# Side-chain substitutions at an antibody interface with nitrogen regulatory protein P-II

The starting design is an antibody Fv modelled against two largely helical stretches of nitrogen regulatory protein P-II from Alphaproteobacteria. All structures and binding effects described here are inferred by computation, not observed.

Target sequence: MQTHPKKRIEIVVEYPALRRLLDRLDRSQVTGYTVIPALAGRGHDGPWSSEGLAGDAGRMMMVICITDPARLDPVLEEVYAVVARHIGIVTISDVQVIRSDHF

Starting design: VH: QVQLQQSGGGLVQPGGSMKIFCAASGFTKMPRAMDWVRQSPEKGLEWVAEIYDEEFDYETYYAESVKGRFTITRDDSKSRMSLQMNSLRAEDTGIYYCSGQEGPTYYWGQGTTVTVSS VL: DIQLTQTPLSLPVSLGDQASISCRSSQSLAVYKGVNYLHWYLQKPGQSPKLLIYKATNRDSGVPDRFSGSGSGTDFTLKISSVEAEDLGVYFCSQDLVFGTFGGGTKLEIK

In silico complex, binder last:
Amino acid sequence: MQTHPKKRIEIVVEYPALRRLLDRLDRSQVTGYTVIPALAGRGHDGPWSSEGLAGDAGRMMMVICITDPARLDPVLEEVYAVVARHIGIVTISDVQVIRSDHF
Amino acid sequence: QVQLQQSGGGLVQPGGSMKIFCAASGFTKMPRAMDWVRQSPEKGLEWVAEIYDEEFDYETYYAESVKGRFTITRDDSKSRMSLQMNSLRAEDTGIYYCSGQEGPTYYWGQGTTVTVSS
Amino acid sequence: DIQLTQTPLSLPVSLGDQASISCRSSQSLAVYKGVNYLHWYLQKPGQSPKLLIYKATNRDSGVPDRFSGSGSGTDFTLKISSVEAEDLGVYFCSQDLVFGTFGGGTKLEIK
């Protein structure tokens, strides 16, 4: 089984930033991303949870995208234009993927 | 080619109403966000309103100067965005541009003149 | 909110002159690796604004070499090394970190 080196970008950001983040990702022409709502956590401002609350206030969202290493900086330029002004974090890891034609 | 074609506009009395339109063509997918920006000699370019797509329940945002008087809407099945302007004031006079994104490029419509005068 | 202040409001020139237009931001526009999210537009009479310089220093496709952008953080400059008739119009800076905020414009005109 052959694997292919890629970059995985994980963005955890407060819900109010999500729509602008996705607009920036679309602008950067990534091949895809996955949005995952977070249940609860603990950050700089203490614990937070969406449990028992109506609506999206106080929720954190995780967005995952995988891209070629050469595309990393162009994508991060668009991502950080949003994330820098919101509660959130961007992490980057080196990964090996099995189906390279998806990326 | 990606194009935004505007229509509507003209002369209206203070306190009156008007609706202006923006038709999109050539977009692979309608933009996630679409905007209105207006231009006047007194204030230059001024952002007016923004609307998001169905994934965000067509959520809208307005400049404080127009909030409560203007309503932005879109119909992606007709590739069209519109701005309903009520309770118009002299300071709403200007050229209104729609804008939207395709890939890394922002596109602007040709502009629609709205004149609020007795 | 991010406010952009342009100077001068009017810049009379003779053809062939150097022109310099300033834009000052109320907040730093340098975010990712020192990339500045400030852009310059030219609006010719009767036309919609057209992108000229993006991210402070990069010329858009088809923009002549006589246009250059510089600056970082809060202070930015657009220079035209030798003004031609086609360069006349109104120049705007803009930022896209928070909505479409624009400078007040600088009219480049023949004296």

Binder residues are marked HC (heavy chain) or LC (light chain), and unmarked residues belong to the target. Numbering is sequential along each chain and follows no antibody scheme.

The HC lies along the first stretch, which presents Arg19, Arg20, Arg24 and Arg27 alongside Asp23 and Asp26. The LC covers the second, where Asp73, Glu77 and Glu78 precede Tyr80, Ala81 and Arg85. CDR-L3 reaches both.

## CDR-L3 and the heavy-chain loops

The first mutant carries LC Val98Asp, replacing a CDR-L3 valine that rests against Arg85. It ranks higher than the start and becomes the working design. The aspartate keeps that contact and adds a salt bridge to Arg85, so the gain probably comes from giving the arginine a complementary charge.

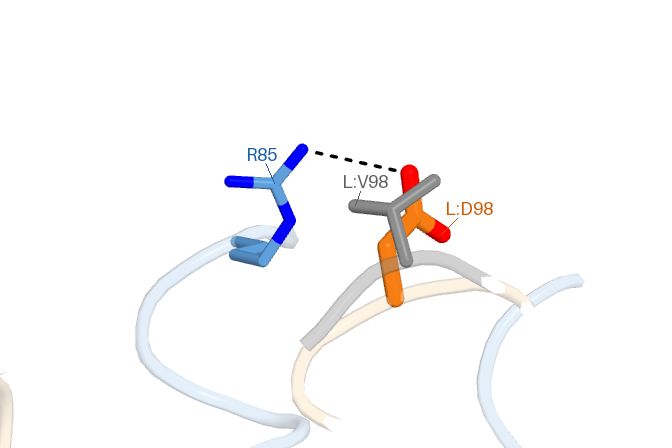
LC Val98Asp beside Arg85, with the old side chain in gray, the new one in orange and the target in blue. Only one of the repeated predictions is pictured each time, with dashes for its possible hydrogen bonds; only those that persist from model to model count as bonds in the text.

HC Glu50Pro replaces a CDR-H2 glutamate that forms a salt bridge with Arg20. The substitution is predicted to weaken binding and is dropped. The model cannot place this mutant reliably, but proline removes the charge and restricts the backbone, and either effect could be responsible.

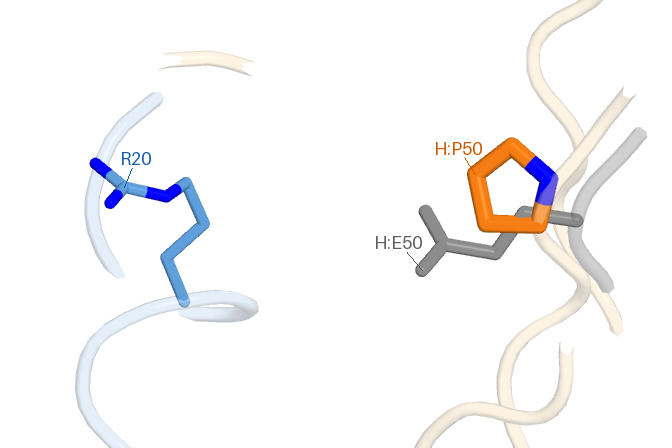
HC Glu50Pro, shown with Arg20.

In CDR-H3, HC Gln101His changes a residue that lies against Arg27 and hydrogen-bonds to it and to the Asp23 backbone. This mutant ranks far better and is carried forward. Histidine keeps both interactions with Arg27, while Asp23 loses its backbone hydrogen bond, a salt bridge with HC Arg32 and a hydrogen bond with HC Tyr52. A compact, mostly neutral ring may suit the flat end of the arginine, but the contacts do not explain so large a gain.

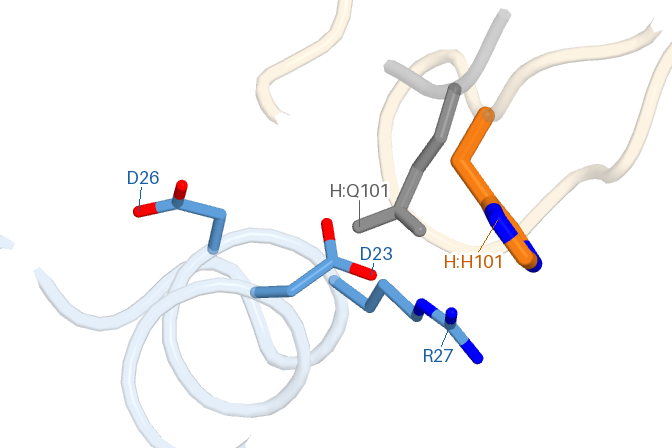
HC Gln101His near Asp23, Asp26 and Arg27.

## Contacts across both helices

The next mutant combines HC Tyr52Asp, LC Lys33Asn and LC Tyr37Ala. HC Tyr52 leans on Arg19 from CDR-H2; in CDR-L1, LC Lys33 pairs with Asp73, and LC Tyr37 touches Glu77 and Ala81 while hydrogen-bonding to the Glu77 backbone. The combination ranks far lower and is discarded. HC Asp52 and HC Glu50 gain salt bridges to Arg19, which loses its packing against HC Tyr61. LC Asn33 only grazes Asp73, and LC Ala37 has no lasting contact, although LC Val31 now reaches Ala81. The light-chain losses may outweigh the new charge pairs, but no single substitution can be blamed.

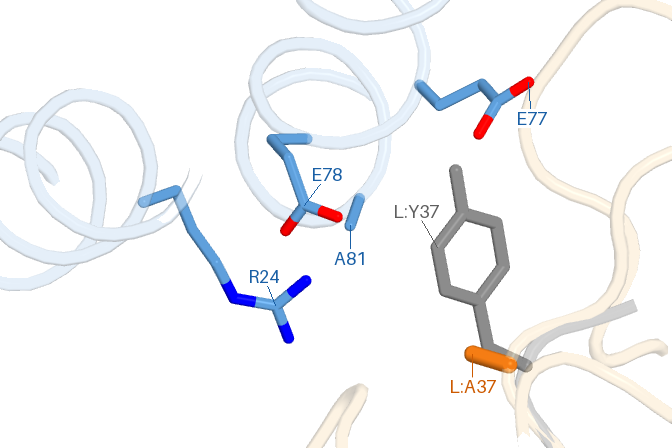
LC Tyr37Ala with Arg24, Glu77, Glu78 and Ala81.

HC Arg32Tyr, LC Asp96Thr and LC Asp98Leu are made together. HC Arg32, in CDR-H1, forms a salt bridge with Asp26, hydrogen-bonds to Tyr33 and touches Leu22 and Asp23. LC Asp96 pairs with Arg24, and LC Asp98 at this stage pairs with both Arg20 and Arg85. By the model, the mutant is far less likely to bind, and the working design stands. No dependable arrangement of the complex emerges, plausibly because several complementary charges disappear at once.

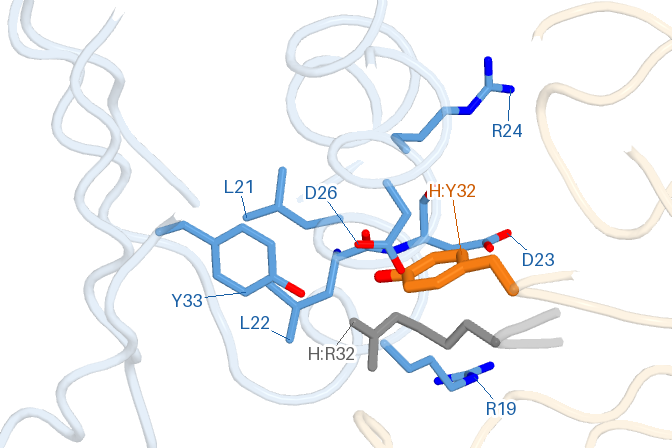
HC Arg32Tyr laid onto the earlier design's pose, with neighbours including Leu22, Asp23, Asp26 and Tyr33.

Another mutant joins HC Glu55Leu, LC Tyr37Phe and LC Gly100Tyr. HC Glu55 only brushes Leu22 and Tyr33, LC Tyr37 engages Glu77 and Ala81, and LC Gly100 in CDR-L3 has no consistent partner. The mutant ranks better, and all three substitutions enter the working design.

HC Leu55 remains marginal beside Leu22, LC Phe37 keeps Ala81 but releases Glu77, and LC Tyr100 hydrogen-bonds to Arg27. Elsewhere, Arg20 gains a salt bridge from HC Glu50 and a hydrogen bond from HC Tyr52, and HC Glu59 settles against Arg19. Fuller engagement of these arginines may underlie the improvement, though the credit cannot be divided among the substitutions.

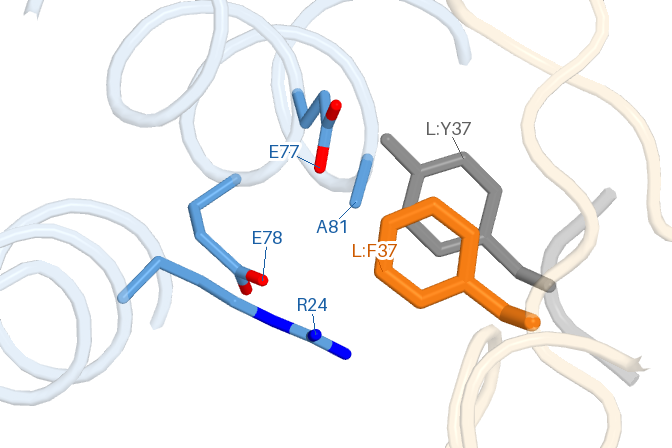
LC Tyr37Phe with Arg24, Glu77, Glu78 and Ala81.

HC Gly103Val, LC Asp96Glu and LC Leu97Arg alter both CDR3 loops. The glycine skims Asp26, Arg27 and Gln29; the aspartate pairs with Arg24 and Arg27 and makes a backbone hydrogen bond to Arg24; the leucine lies on Ala81 and Arg85. Predicted binding weakens greatly, and the set is rejected. Its placement is too uncertain to assign contacts. Crowding by the valine, the longer reach of the glutamate and a positive charge beside Arg85 are all possible causes.

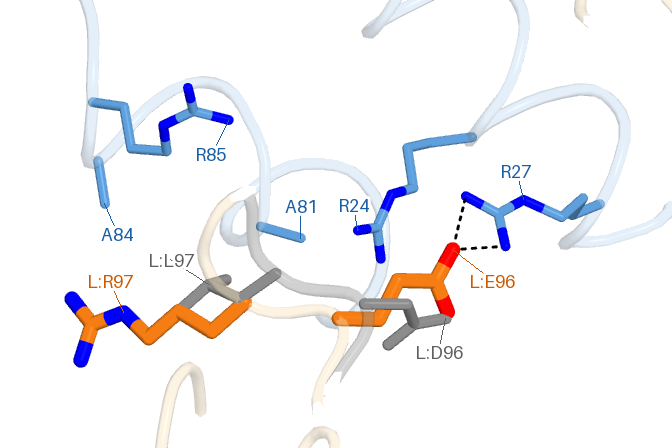
LC Asp96Glu and LC Leu97Arg among Arg24, Arg27, Ala81, Ala84 and Arg85.

## The CDR1 loops and CDR-H3

HC Arg32Val changes only the arginine that touches Asp23, pairs with Asp26 and hydrogen-bonds to Tyr33. It ranks far worse, so the arginine stays. Valine sits against Asp23 and Asp26 but makes neither polar interaction, and the hydrogen bond from HC Tyr52 to Arg20 also goes. This acidic patch appears to need a long, positively charged side chain, for which nonpolar contact is a poor replacement.

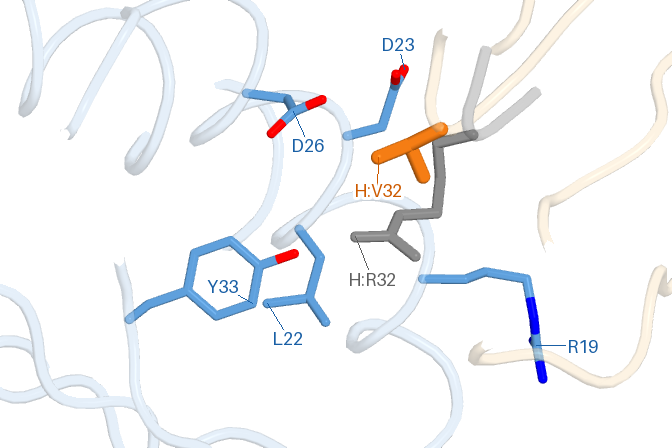
HC Arg32Val facing Arg19, Leu22, Asp23, Asp26 and Tyr33.

HC His101Val and HC Pro104Leu, at residues contacting Arg27 and Gln29 respectively, are combined with LC Tyr32Arg. That tyrosine hydrogen-bonds to Asp73 and spreads over Asp73, Leu76, Glu77 and Tyr80. The mutant ranks far lower and is not kept. With no trustworthy model of the complex, the cause is open. Losing the rings at HC 101 and LC 32 may cost more than an arginine could recover from the nearby acids.

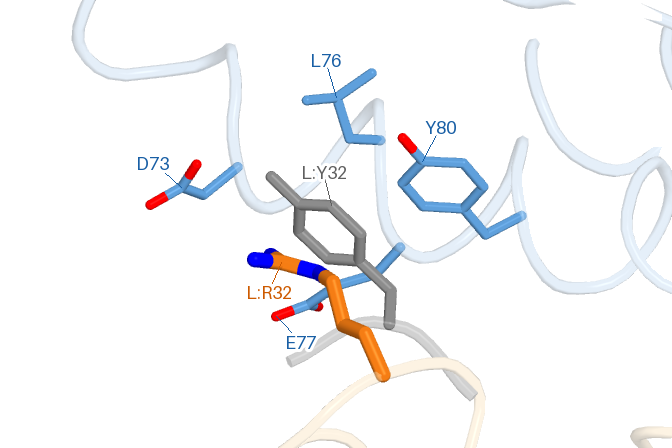
LC Tyr32Arg with Asp73, Leu76, Glu77 and Tyr80.

## The heavy chain along the arginine-rich helix

HC Tyr52Pro replaces the ring that rests on Arg19 and hydrogen-bonds to Arg20. The model finds this mutant less likely to bind, and tyrosine is retained. Proline still touches Arg19 but offers Arg20 no hydrogen bond. HC Glu50 switches its salt bridge from Arg20 to Arg19, and HC Glu59 loses its packing against Arg19. Poorer engagement of Arg20 is a likely cost.

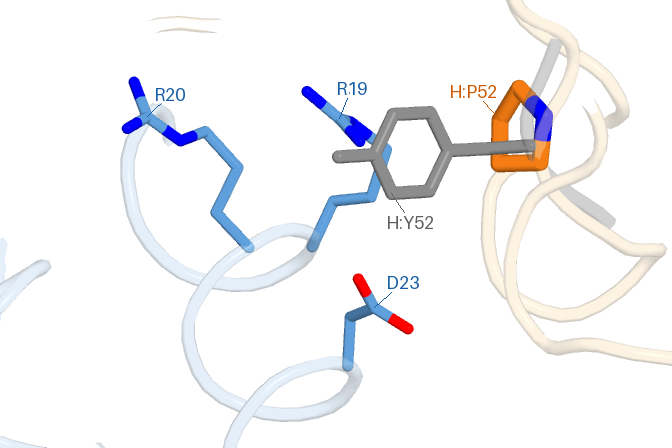
HC Tyr52Pro beside Arg19, Arg20 and Asp23.

The same tyrosine changes in a mutant carrying HC Tyr52Trp, HC His101Tyr and HC Pro104Asp, the latter two replacing partners of Arg27 and Gln29. It ranks lower and is set aside. Tryptophan covers Arg19, Arg20 and Asp23 without the Arg20 hydrogen bond, while HC Tyr101 and HC Asp104 preserve their predecessors' contacts. LC Phe37 reaches Glu78, and HC Glu59 again loses packing against Arg19. The missing hydrogen bond echoes the proline result, although its role is not isolated here.

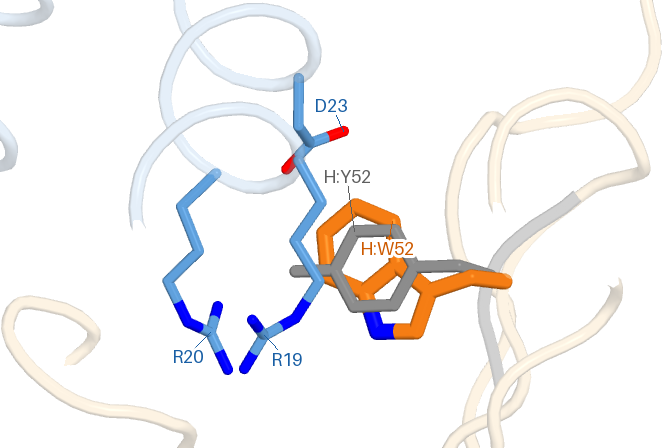
HC Tyr52Trp beside Arg19, Arg20 and Asp23.

HC Leu55Met exchanges a CDR-H2 side chain that scarcely reaches Leu22. The ranking is essentially unchanged, and leucine remains. Methionine makes firmer contact with Leu22, but HC Tyr52 loses its hydrogen bond to Arg20. These effects may cancel, or this peripheral position may matter little.

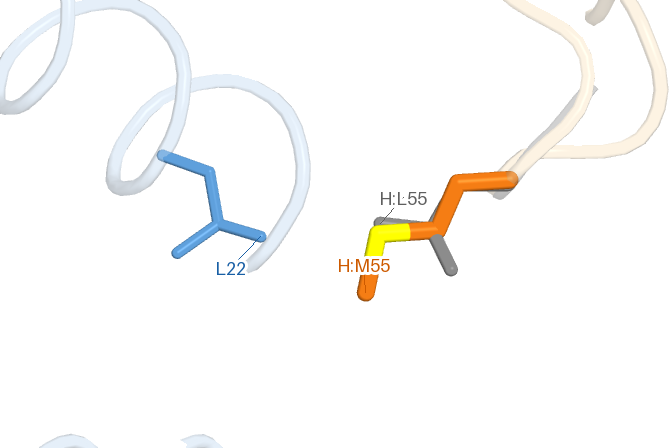
HC Leu55Met next to Leu22.

HC His101Arg replaces the histidine that lies against Arg27 and hydrogen-bonds to it. Binding is predicted to weaken, so histidine is kept. The new arginine still touches Arg27, but it brings a like charge close and loses the hydrogen bond, while LC Asp96 loses its salt bridge with Arg24. Repulsion is the simplest interpretation.

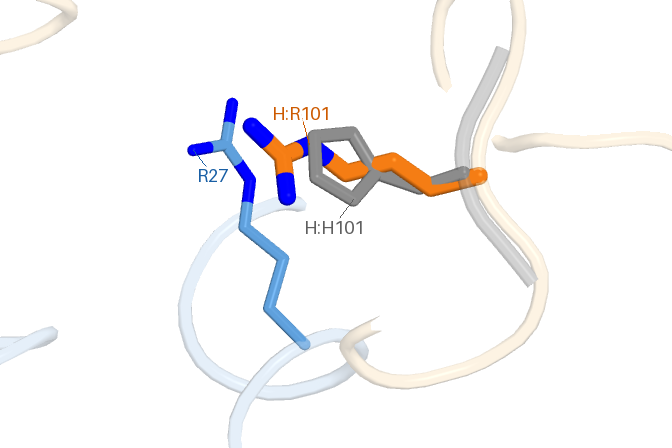
HC His101Arg next to Arg27.

HC Arg32Ser, HC Glu50Phe and HC Glu59Thr change residues that form salt bridges with Asp26, Arg20 and Arg19, respectively. The mutant ranks far worse and is not adopted. The model settles on no clear binding mode. None of the replacements is charged, which suggests that the heavy chain has lost much of its electrostatic match to this helix.

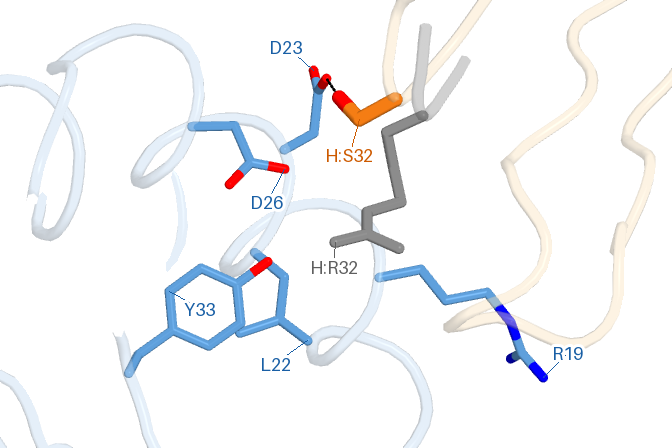
HC Arg32Ser with Arg19, Leu22, Asp23, Asp26 and Tyr33.

HC Gly103Ser adds a small side chain where CDR-H3 passes lightly over Asp26, Arg27 and Gln29. It ranks lower, and glycine stays. Serine hydrogen-bonds to the Arg27 backbone and touches Arg27 and Gln29, so the contacts do not account for the decline. The loop may depend on the small size or backbone freedom of glycine.

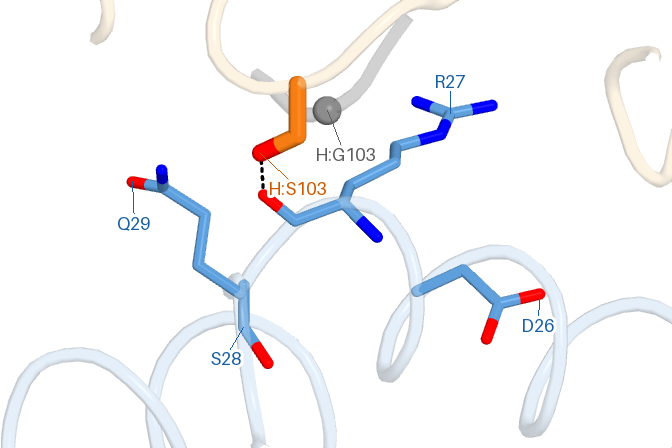
HC Gly103Ser beside Asp26, Arg27, Ser28 and Gln29.

## The resulting interface

The best design overall carries HC Glu55Leu, HC Gln101His, LC Tyr37Phe, LC Val98Asp and LC Gly100Tyr. It ranks far higher than the start, and its interface is predicted with moderate confidence.

Final design: VH: QVQLQQSGGGLVQPGGSMKIFCAASGFTKMPRAMDWVRQSPEKGLEWVAEIYDELFDYETYYAESVKGRFTITRDDSKSRMSLQMNSLRAEDTGIYYCSGHEGPTYYWGQGTTVTVSS VL: DIQLTQTPLSLPVSLGDQASISCRSSQSLAVYKGVNFLHWYLQKPGQSPKLLIYKATNRDSGVPDRFSGSGSGTDFTLKISSVEAEDLGVYFCSQDLDFYTFGGGTKLEIK

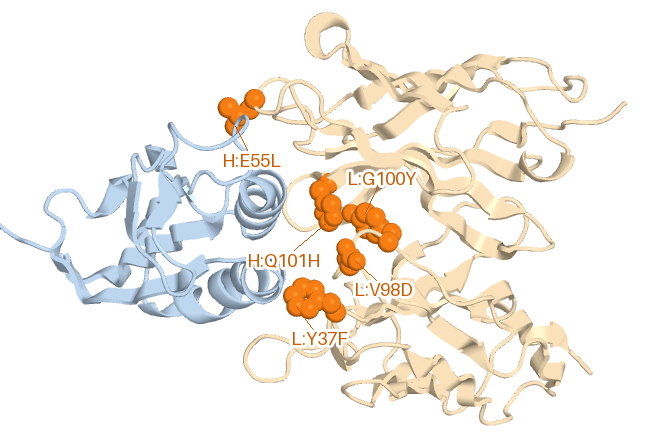
The final complex, with the target in pale blue, the binder in pale orange and side chains that differ from the start as orange spheres.

The predictions favor a binder that matches this target's charges locally. The clearest evidence, from single substitutions, supports arginine at HC 32 for Asp26 and Tyr33, glutamate at HC 50 and tyrosine at HC 52 for Arg20, histidine at HC 101 for Arg27, and aspartate at LC 98 for Arg85.

Combined substitutions give less direct support to acids at HC 59 and LC 96 and tyrosine at LC 100, all facing arginines. On the other helix they point to lysine at LC 33 for Asp73, aromatic rings at LC 32 and LC 37, and leucine at LC 97. HC 55 accepts leucine or methionine about equally.

The predictions argue against positive charge beside Arg27, removal of established salt bridges, proline at HC 50 or HC 52, and anything larger than glycine at HC 103, even when the replacement adds contacts.